Nanobody variants against a bacterial BFN domain

The surface this nanobody covers is a set of strands rich in isoleucine, bordered by short stretches of helix and by loops bearing charged and polar side chains. It belongs to a bacterial BFN domain-containing protein. Every structure here is predicted, and every outcome is calculated from those structures rather than measured.

Target sequence: MVLVELSKIIIDEKRQDQIIVLKEKNGDRQFPIIIGFLEASSIKMKLSGIEVPRPMTHDLLIAVIEGLGAKIDKLIIDKLVDNTFHAKLELALENGNVRRIDCRPSDGVAMVVRSKAEIYVEEEVLKKTAFLKQ

Starting nanobody: QWQLVESGGGLVQAGGSLRLSCTASGFRISWHINGWYRQTAGNEREWVAFIWFNGELDYADSVKGRFTISRDNAKNTVYLQMNSLKPEDTAVYYCATLRLPPDRDGVPKDYWGQGTPVTVSS

Computed backbone of the complex, before any changes:
Amino acid sequence: MVLVELSKIIIDEKRQDQIIVLKEKNGDRQFPIIIGFLEASSIKMKLSGIEVPRPMTHDLLIAVIEGLGAKIDKLIIDKLVDNTFHAKLELALENGNVRRIDCRPSDGVAMVVRSKAEIYVEEEVLKKTAFLKQ
Amino acid sequence: QWQLVESGGGLVQAGGSLRLSCTASGFRISWHINGWYRQTAGNEREWVAFIWFNGELDYADSVKGRFTISRDNAKNTVYLQMNSLKPEDTAVYYCATLRLPPDRDGVPKDYWGQGTPVTVSS
């Protein structure tokens, strides 16, 4: 697994499809993921420090996870299926057990920016998609 | 069908300038991500510059301040203005377009031109 971080969000309010770019933390490879406007907006609002008057969906998901005594440990972008990124949200439970929940990378990143968990990508996914690939 | 055609390459002396053009057919460039890559013999292609669908620009560190990417939506054309050229800029330059398919959490689909060679002599 390769440690990555969110490098860039490309948003156009007139479009349904937006882009996030993830970058190797200890390298120079980057890869784009197409995401929806709602997920992109959720990520951008959190990173911009905008305080919302009511919890948004991703804020509520964090509250539910924490209210059940779990914490987000990491997001793992683990495979590419039919040109679609798949991910797992890894939760640490109070009893020391670990749960992996299937999620879209778009939602996973929105959760991670709220919880400050780390993002990982499998090497084979990074090789196939790095920096708008060849 | 989608097609990208580069032009404007050639031989130039160090310190000189060239403007590369990439004309698209079969689609509108303004709806996509457009970029330039370059490749020297025996090496992988490296990115040079991008213009994102929202108008934001990105440049490789090696060309910042010397190269400018732009587009003319009416002509369906992407440009790379290359100033203060160095012998290290010698490469085949490729135009690329990244299409955003409708599937969420997907990989943009890439399209490439044929390449236009640029040689910068001392």

At the outset, the binder's CDR2 covers target Ile10, Ile19 and Val21, while CDR3 makes backbone hydrogen bonds with target Ile34, Asn83 and Phe85. Each step alters the parent, meaning the best design so far, and is compared with it.

Problem: What follows from Phe50Met/Phe53Tyr/Leu98Gly, two replacements in CDR2 and one in CDR3?

Solution: Predicted affinity is far lower. In the parent, Phe50 rests on target Phe131 and Leu132, Phe53 lies against target Ile10, Ile19 and nearby residues, and Leu98 has no lasting contact. The variant cannot be placed reliably, and no single replacement can be blamed.

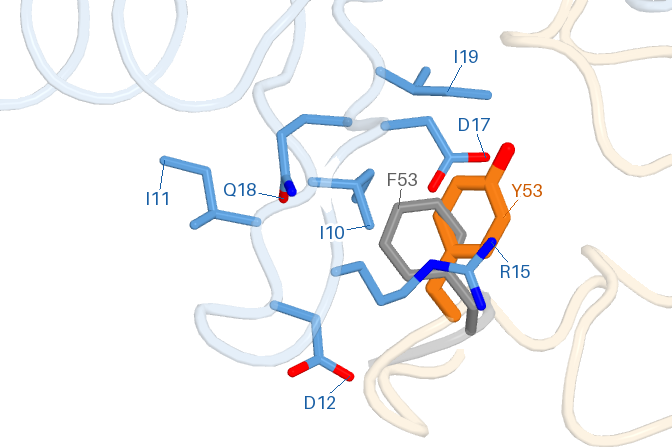
Phe53Tyr, overlaid on the parent's pose near target Ile10 and Ile19, with the old side chain gray, the new one orange and target residues blue. In every panel, a dashed line is a polar contact in that particular model; the text follows the consensus of the predictions, so the two can differ.

Problem: How does Gly106Thr in CDR3 fare?

Solution: It is a far better predicted binder and becomes the parent. Threonine keeps glycine's backbone hydrogen bond with target Ile34 and adds packing against target Asn83 and Thr84. Filling that space seems to outweigh losses elsewhere, including the salt bridge from binder Glu56 to target Lys8.

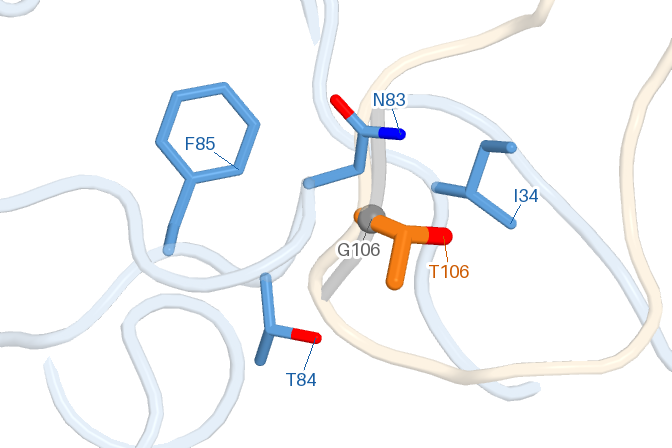
Gly106Thr beside target Ile34, Asn83 and Thr84.

Problem: What does Asp58Lys do in CDR2?

Solution: The calculation strongly disfavors it. Aspartate forms a salt bridge with target Lys8, whereas the variant has no dependable binding geometry. Setting one positive charge beside another is the likely cause.

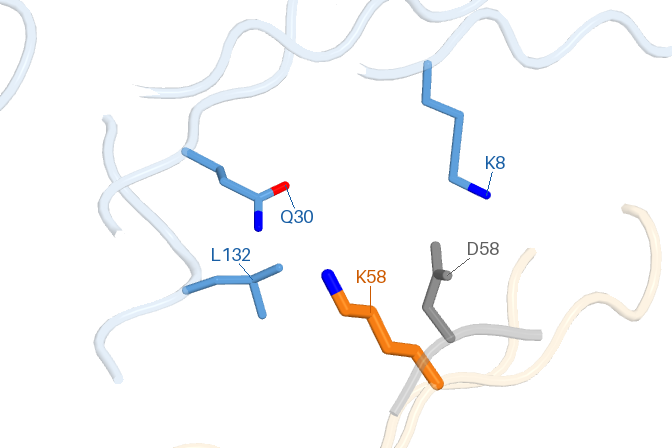
Asp58Lys near target Lys8, Gln30 and Leu132.

Problem: Where does Asp103Lys/Val107Ala/Lys109Glu, all in CDR3, leave the design?

Solution: Predicted affinity is higher, and all three replacements are carried forward. Ala107 gives up valine's packing on target Leu80, Asn83 and Phe131, but retains Phe85 and the backbone pairing with Asn83, to which it adds another hydrogen bond. Binder positions 103 and 109 only graze the target, while binder Ile33 regains contact with target Ile19. The credit belongs to the group.

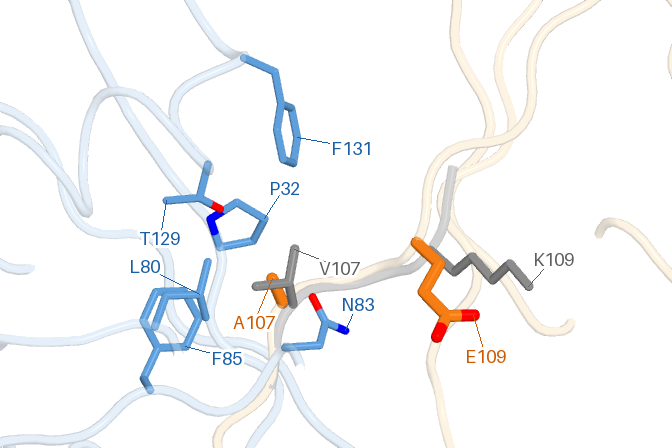
Val107Ala and Lys109Glu with target Leu80, Asn83 and Phe85.

Problem: Does Arg104Pro in CDR3 make a difference?

Solution: Predicted affinity is about the same, and the parent stays. Arginine's contact with target Gly36 gives way to proline's with target Ile35, apparently an even exchange.

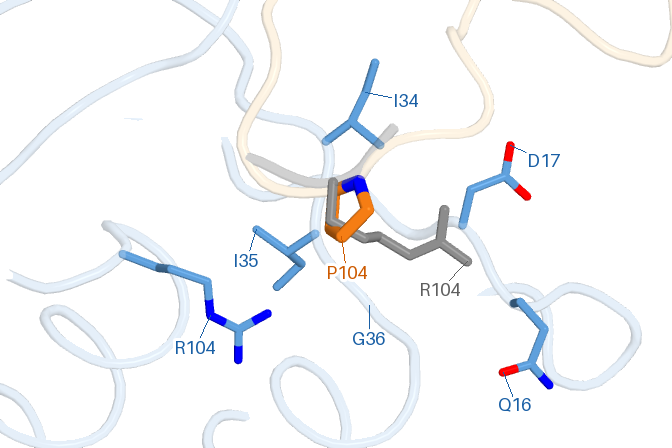
Arg104Pro beside target Ile35 and Gly36.

Problem: What about Trp31Arg/Asn54Met/Glu109Gly, one replacement in each CDR?

Solution: This is a far poorer predicted binder. In the parent, the backbone of Trp31 hydrogen-bonds to target Arg15, Asn54 touches target Ile10 and bonds to the Ile11 backbone, and Glu109 brushes target Asn83. Methionine cannot reproduce asparagine's bond, and arginine may repel target Arg15, but with three changes and no trustworthy model of the complex these remain guesses.

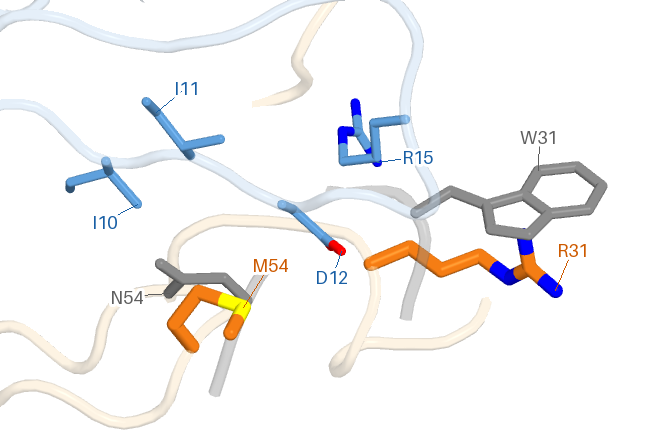
Asn54Met and Trp31Arg near target Ile10, Ile11 and Arg15.

Problem: Phe50Trp enlarges a CDR2 ring. With what result?

Solution: Predicted affinity is lower. Both rings lie against target Phe131 and Leu132, and binder Glu56 even recovers its salt bridge with target Lys8. The contacts do not explain the decline.

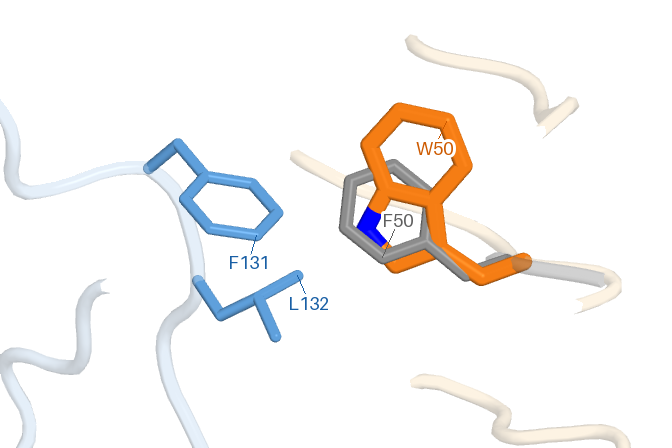
Phe50Trp against target Phe131 and Leu132.

Problem: And the same enlargement further along CDR2, Phe53Trp?

Solution: It is heavily disfavored by the calculation. Phenylalanine fits among target Ile10, Asp12, Arg15, Gln18 and Ile19. Tryptophan gains a hydrogen bond to Asp12 but loses Gln18, and binder Asn54 loses its bond to the target Ile11 backbone. The larger ring may be too bulky for this site.

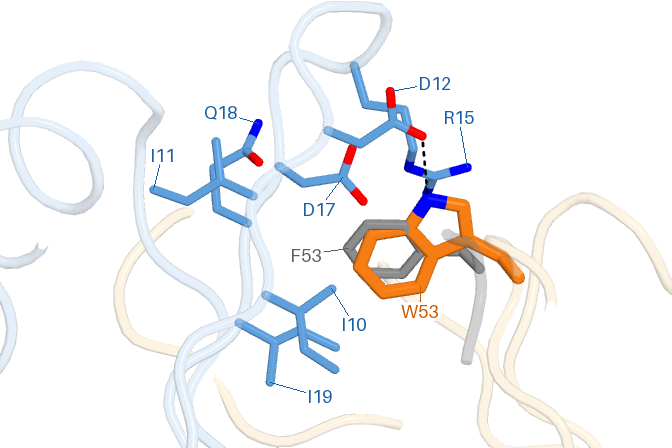
Phe53Trp among target Ile10, Asp12, Arg15, Gln18 and Ile19.

Problem: How does the design respond to Asp105Tyr in CDR3?

Solution: Predicted affinity is much lower. Aspartate forms a salt bridge with target Arg104, lies against Pro105, and hydrogen-bonds to both the backbone and side chain of Ser106. Tyrosine preserves the backbone pairing with target Ile34 and Phe85 and bonds to target Glu39, Arg104 and Ser106, but forfeits that salt bridge and the Ser106 backbone bond. Several contacts in CDR1 and CDR2 also disappear. A compact carboxylate probably suits this spot, where an arginine adjoins the start of a helix.

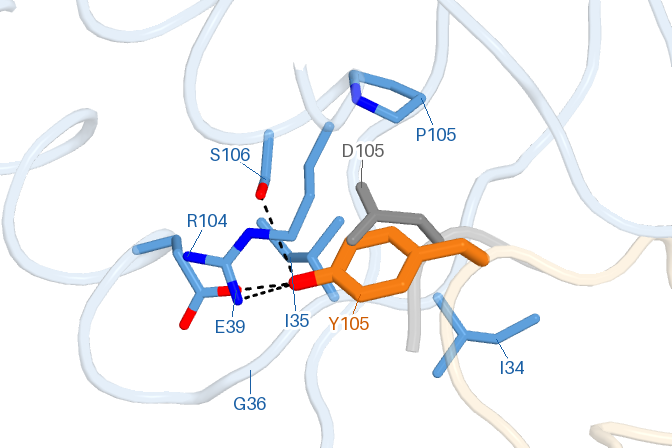
Asp105Tyr with target Glu39, Arg104, Pro105 and Ser106.

Problem: What comes of Tyr59Leu/Arg104Met/Thr106Ile, spanning CDR2 and CDR3?

Solution: The variant is a poorer predicted binder. Position 59 loses its backbone hydrogen bond to target Gln134. Met104 adds packing on target Asp17 and Ile35, and Ile106 reaches target Ile34 as binder Pro101 leaves it. More hydrophobic contact is evidently no guarantee, though this step cannot separate the three effects.

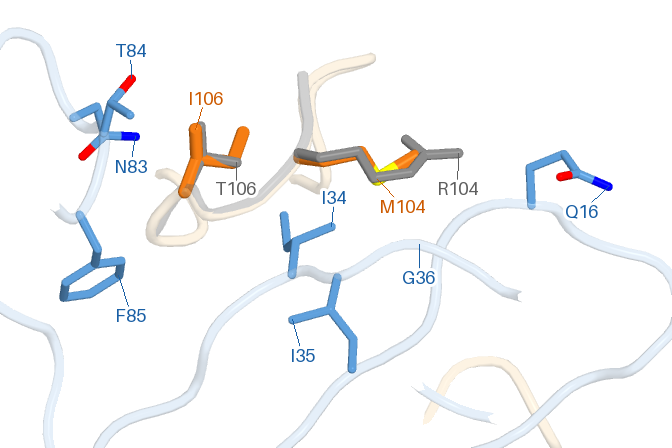
Thr106Ile and Arg104Met near target Ile34, Ile35, Asn83 and Thr84.

Problem: What happens with Trp52Leu in CDR2?

Solution: The calculation disfavors it by a wide margin. Tryptophan spans target Ile10, Ile19 and Val21, while leucine reaches only Ile10. Next door, binder Phe53 loses some packing and Asn54 its hydrogen bond. The broad ring appears both to cover the hydrophobic strands and to steady its neighbors.

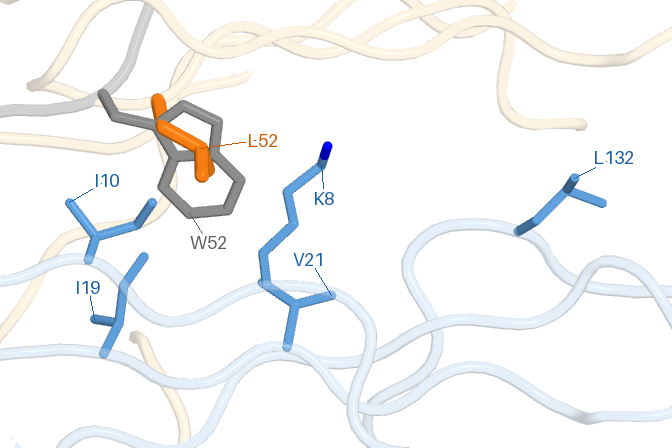
Trp52Leu over target Ile10, Ile19 and Val21.

Problem: Leu100Ile moves a side-chain branch in CDR3. Does it matter?

Solution: It gives a better predicted binder, which becomes the parent. Isoleucine retains leucine's contacts with target Ile19 and Ile34 and adds Asp17, although binder Pro101 slips off Ile34. With size and hydrophobicity essentially unchanged, shape is the probable reason.

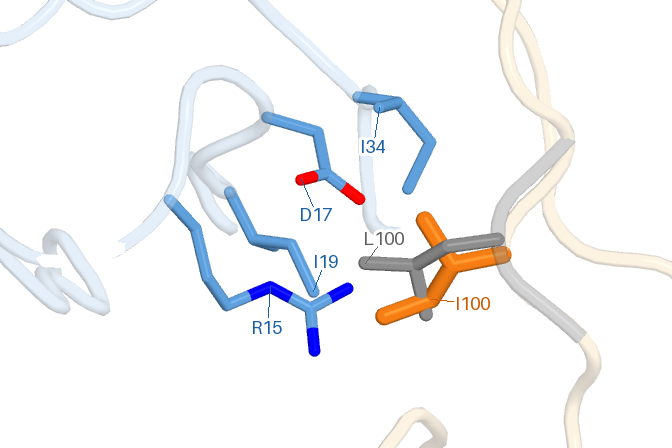
Leu100Ile beside target Asp17, Ile19 and Ile34.

Problem: With Ile100 in place, how does Phe53Trp fare?

Solution: Predicted affinity is again far lower. This time tryptophan keeps all of phenylalanine's partners and adds target Asp17, so the contacts lost earlier cannot be the whole explanation. An awkward fit of the larger ring is plausible in both cases, but the contacts here do not show it.

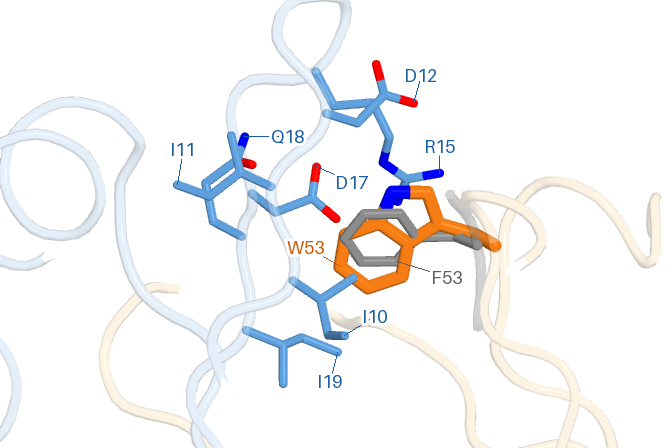
Phe53Trp with target Ile10, Asp12, Arg15, Asp17 and Ile19.

Problem: What does Thr106Ile do on its own?

Solution: It makes a much poorer predicted binder. The backbone bond to target Ile34 and the contact with Asn83 survive, while packing shifts from target Thr84 to Ile34. Isoleucine branches as threonine does, so its extra bulk or missing hydroxyl may be at fault beside these polar residues.

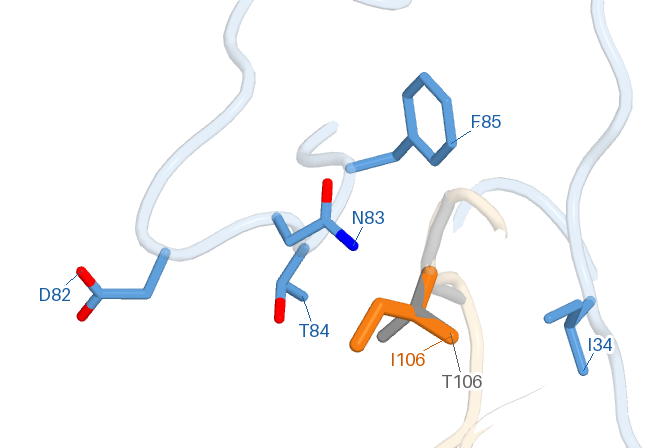
Thr106Ile near target Ile34, Asn83 and Thr84.

Problem: Phe50Ile removes an aromatic ring from CDR2. What is the effect?

Solution: The calculation has no clear preference, so the parent keeps phenylalanine. Either side chain rests on target Leu132, suggesting that a moderately sized hydrophobic group is enough.

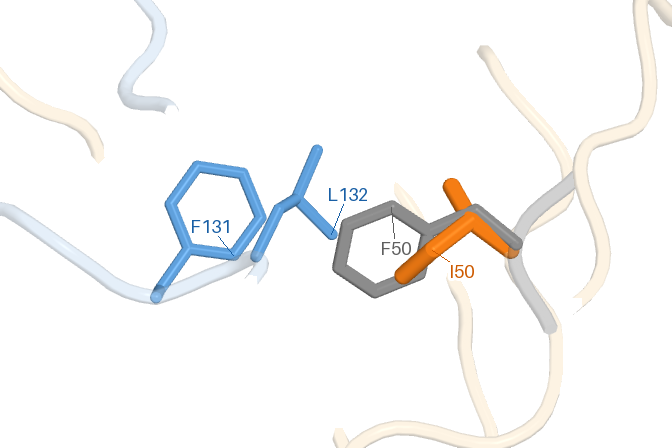
Phe50Ile beside target Phe131 and Leu132.

Problem: How does Thr106Leu compare with the parent?

Solution: It is strongly disfavored by the calculation. Leucine holds the backbone bond to target Ile34 and touches Thr84, but loses Asn83. Of the residues tried alone here, only threonine packs against both Asn83 and Thr84, which suggests a site suited to a small, polar side chain.

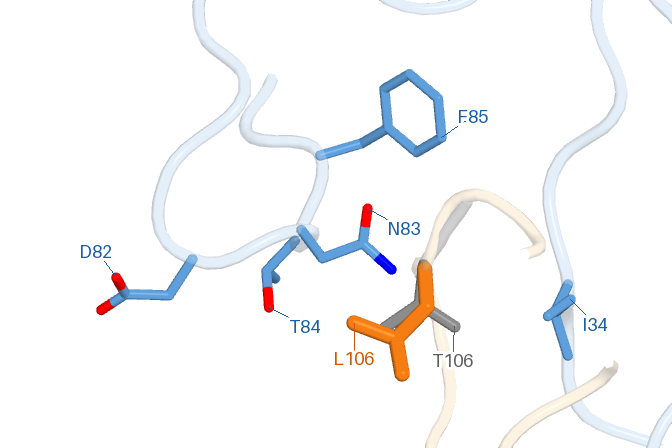
Thr106Leu near target Ile34, Asn83 and Thr84.

The best design of the series carries Leu100Ile/Asp103Lys/Gly106Thr/Val107Ala/Lys109Glu, all in CDR3. It is a far better predicted binder than the start, and its interface is modelled with confidence.

Final nanobody: QWQLVESGGGLVQAGGSLRLSCTASGFRISWHINGWYRQTAGNEREWVAFIWFNGELDYADSVKGRFTISRDNAKNTVYLQMNSLKPEDTAVYYCATLRIPPKRDTAPEDYWGQGTPVTVSS

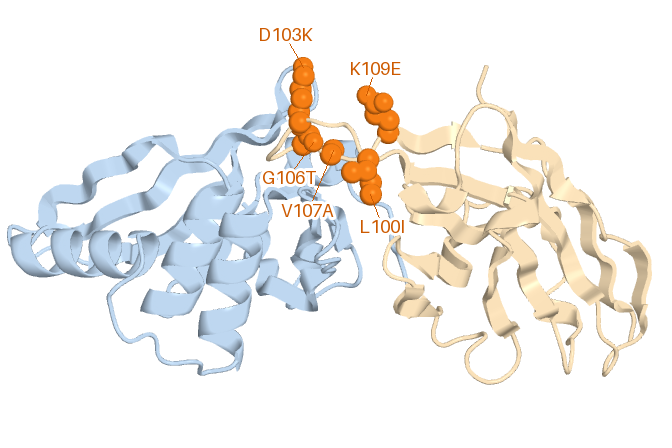
The whole final complex, with the target pale blue, the binder pale orange and side chains that differ from the start as orange spheres.

What, then, does this target want? In CDR3, the predictions favor a backbone at positions 105 to 107 that pairs with target Ile34, Phe85 and Asn83. They favor aspartate at 105 for target Arg104 and Ser106, threonine at 106 for target Asn83 and Thr84, and isoleucine at 100 for target Ile19 and Ile34. Binder Ala107 is supported only in company with Lys103 and Glu109. In CDR2, they favor tryptophan at 52 across the hydrophobic strands, phenylalanine at 53, and aspartate at 58 opposite target Lys8.

The calculation tolerates isoleucine at binder position 50 and proline at 104. It argues against tryptophan at 50 or 53, shrinking 52 to leucine, a positive charge at 58, tyrosine at 105, and either glycine or a larger hydrophobic side chain at 106.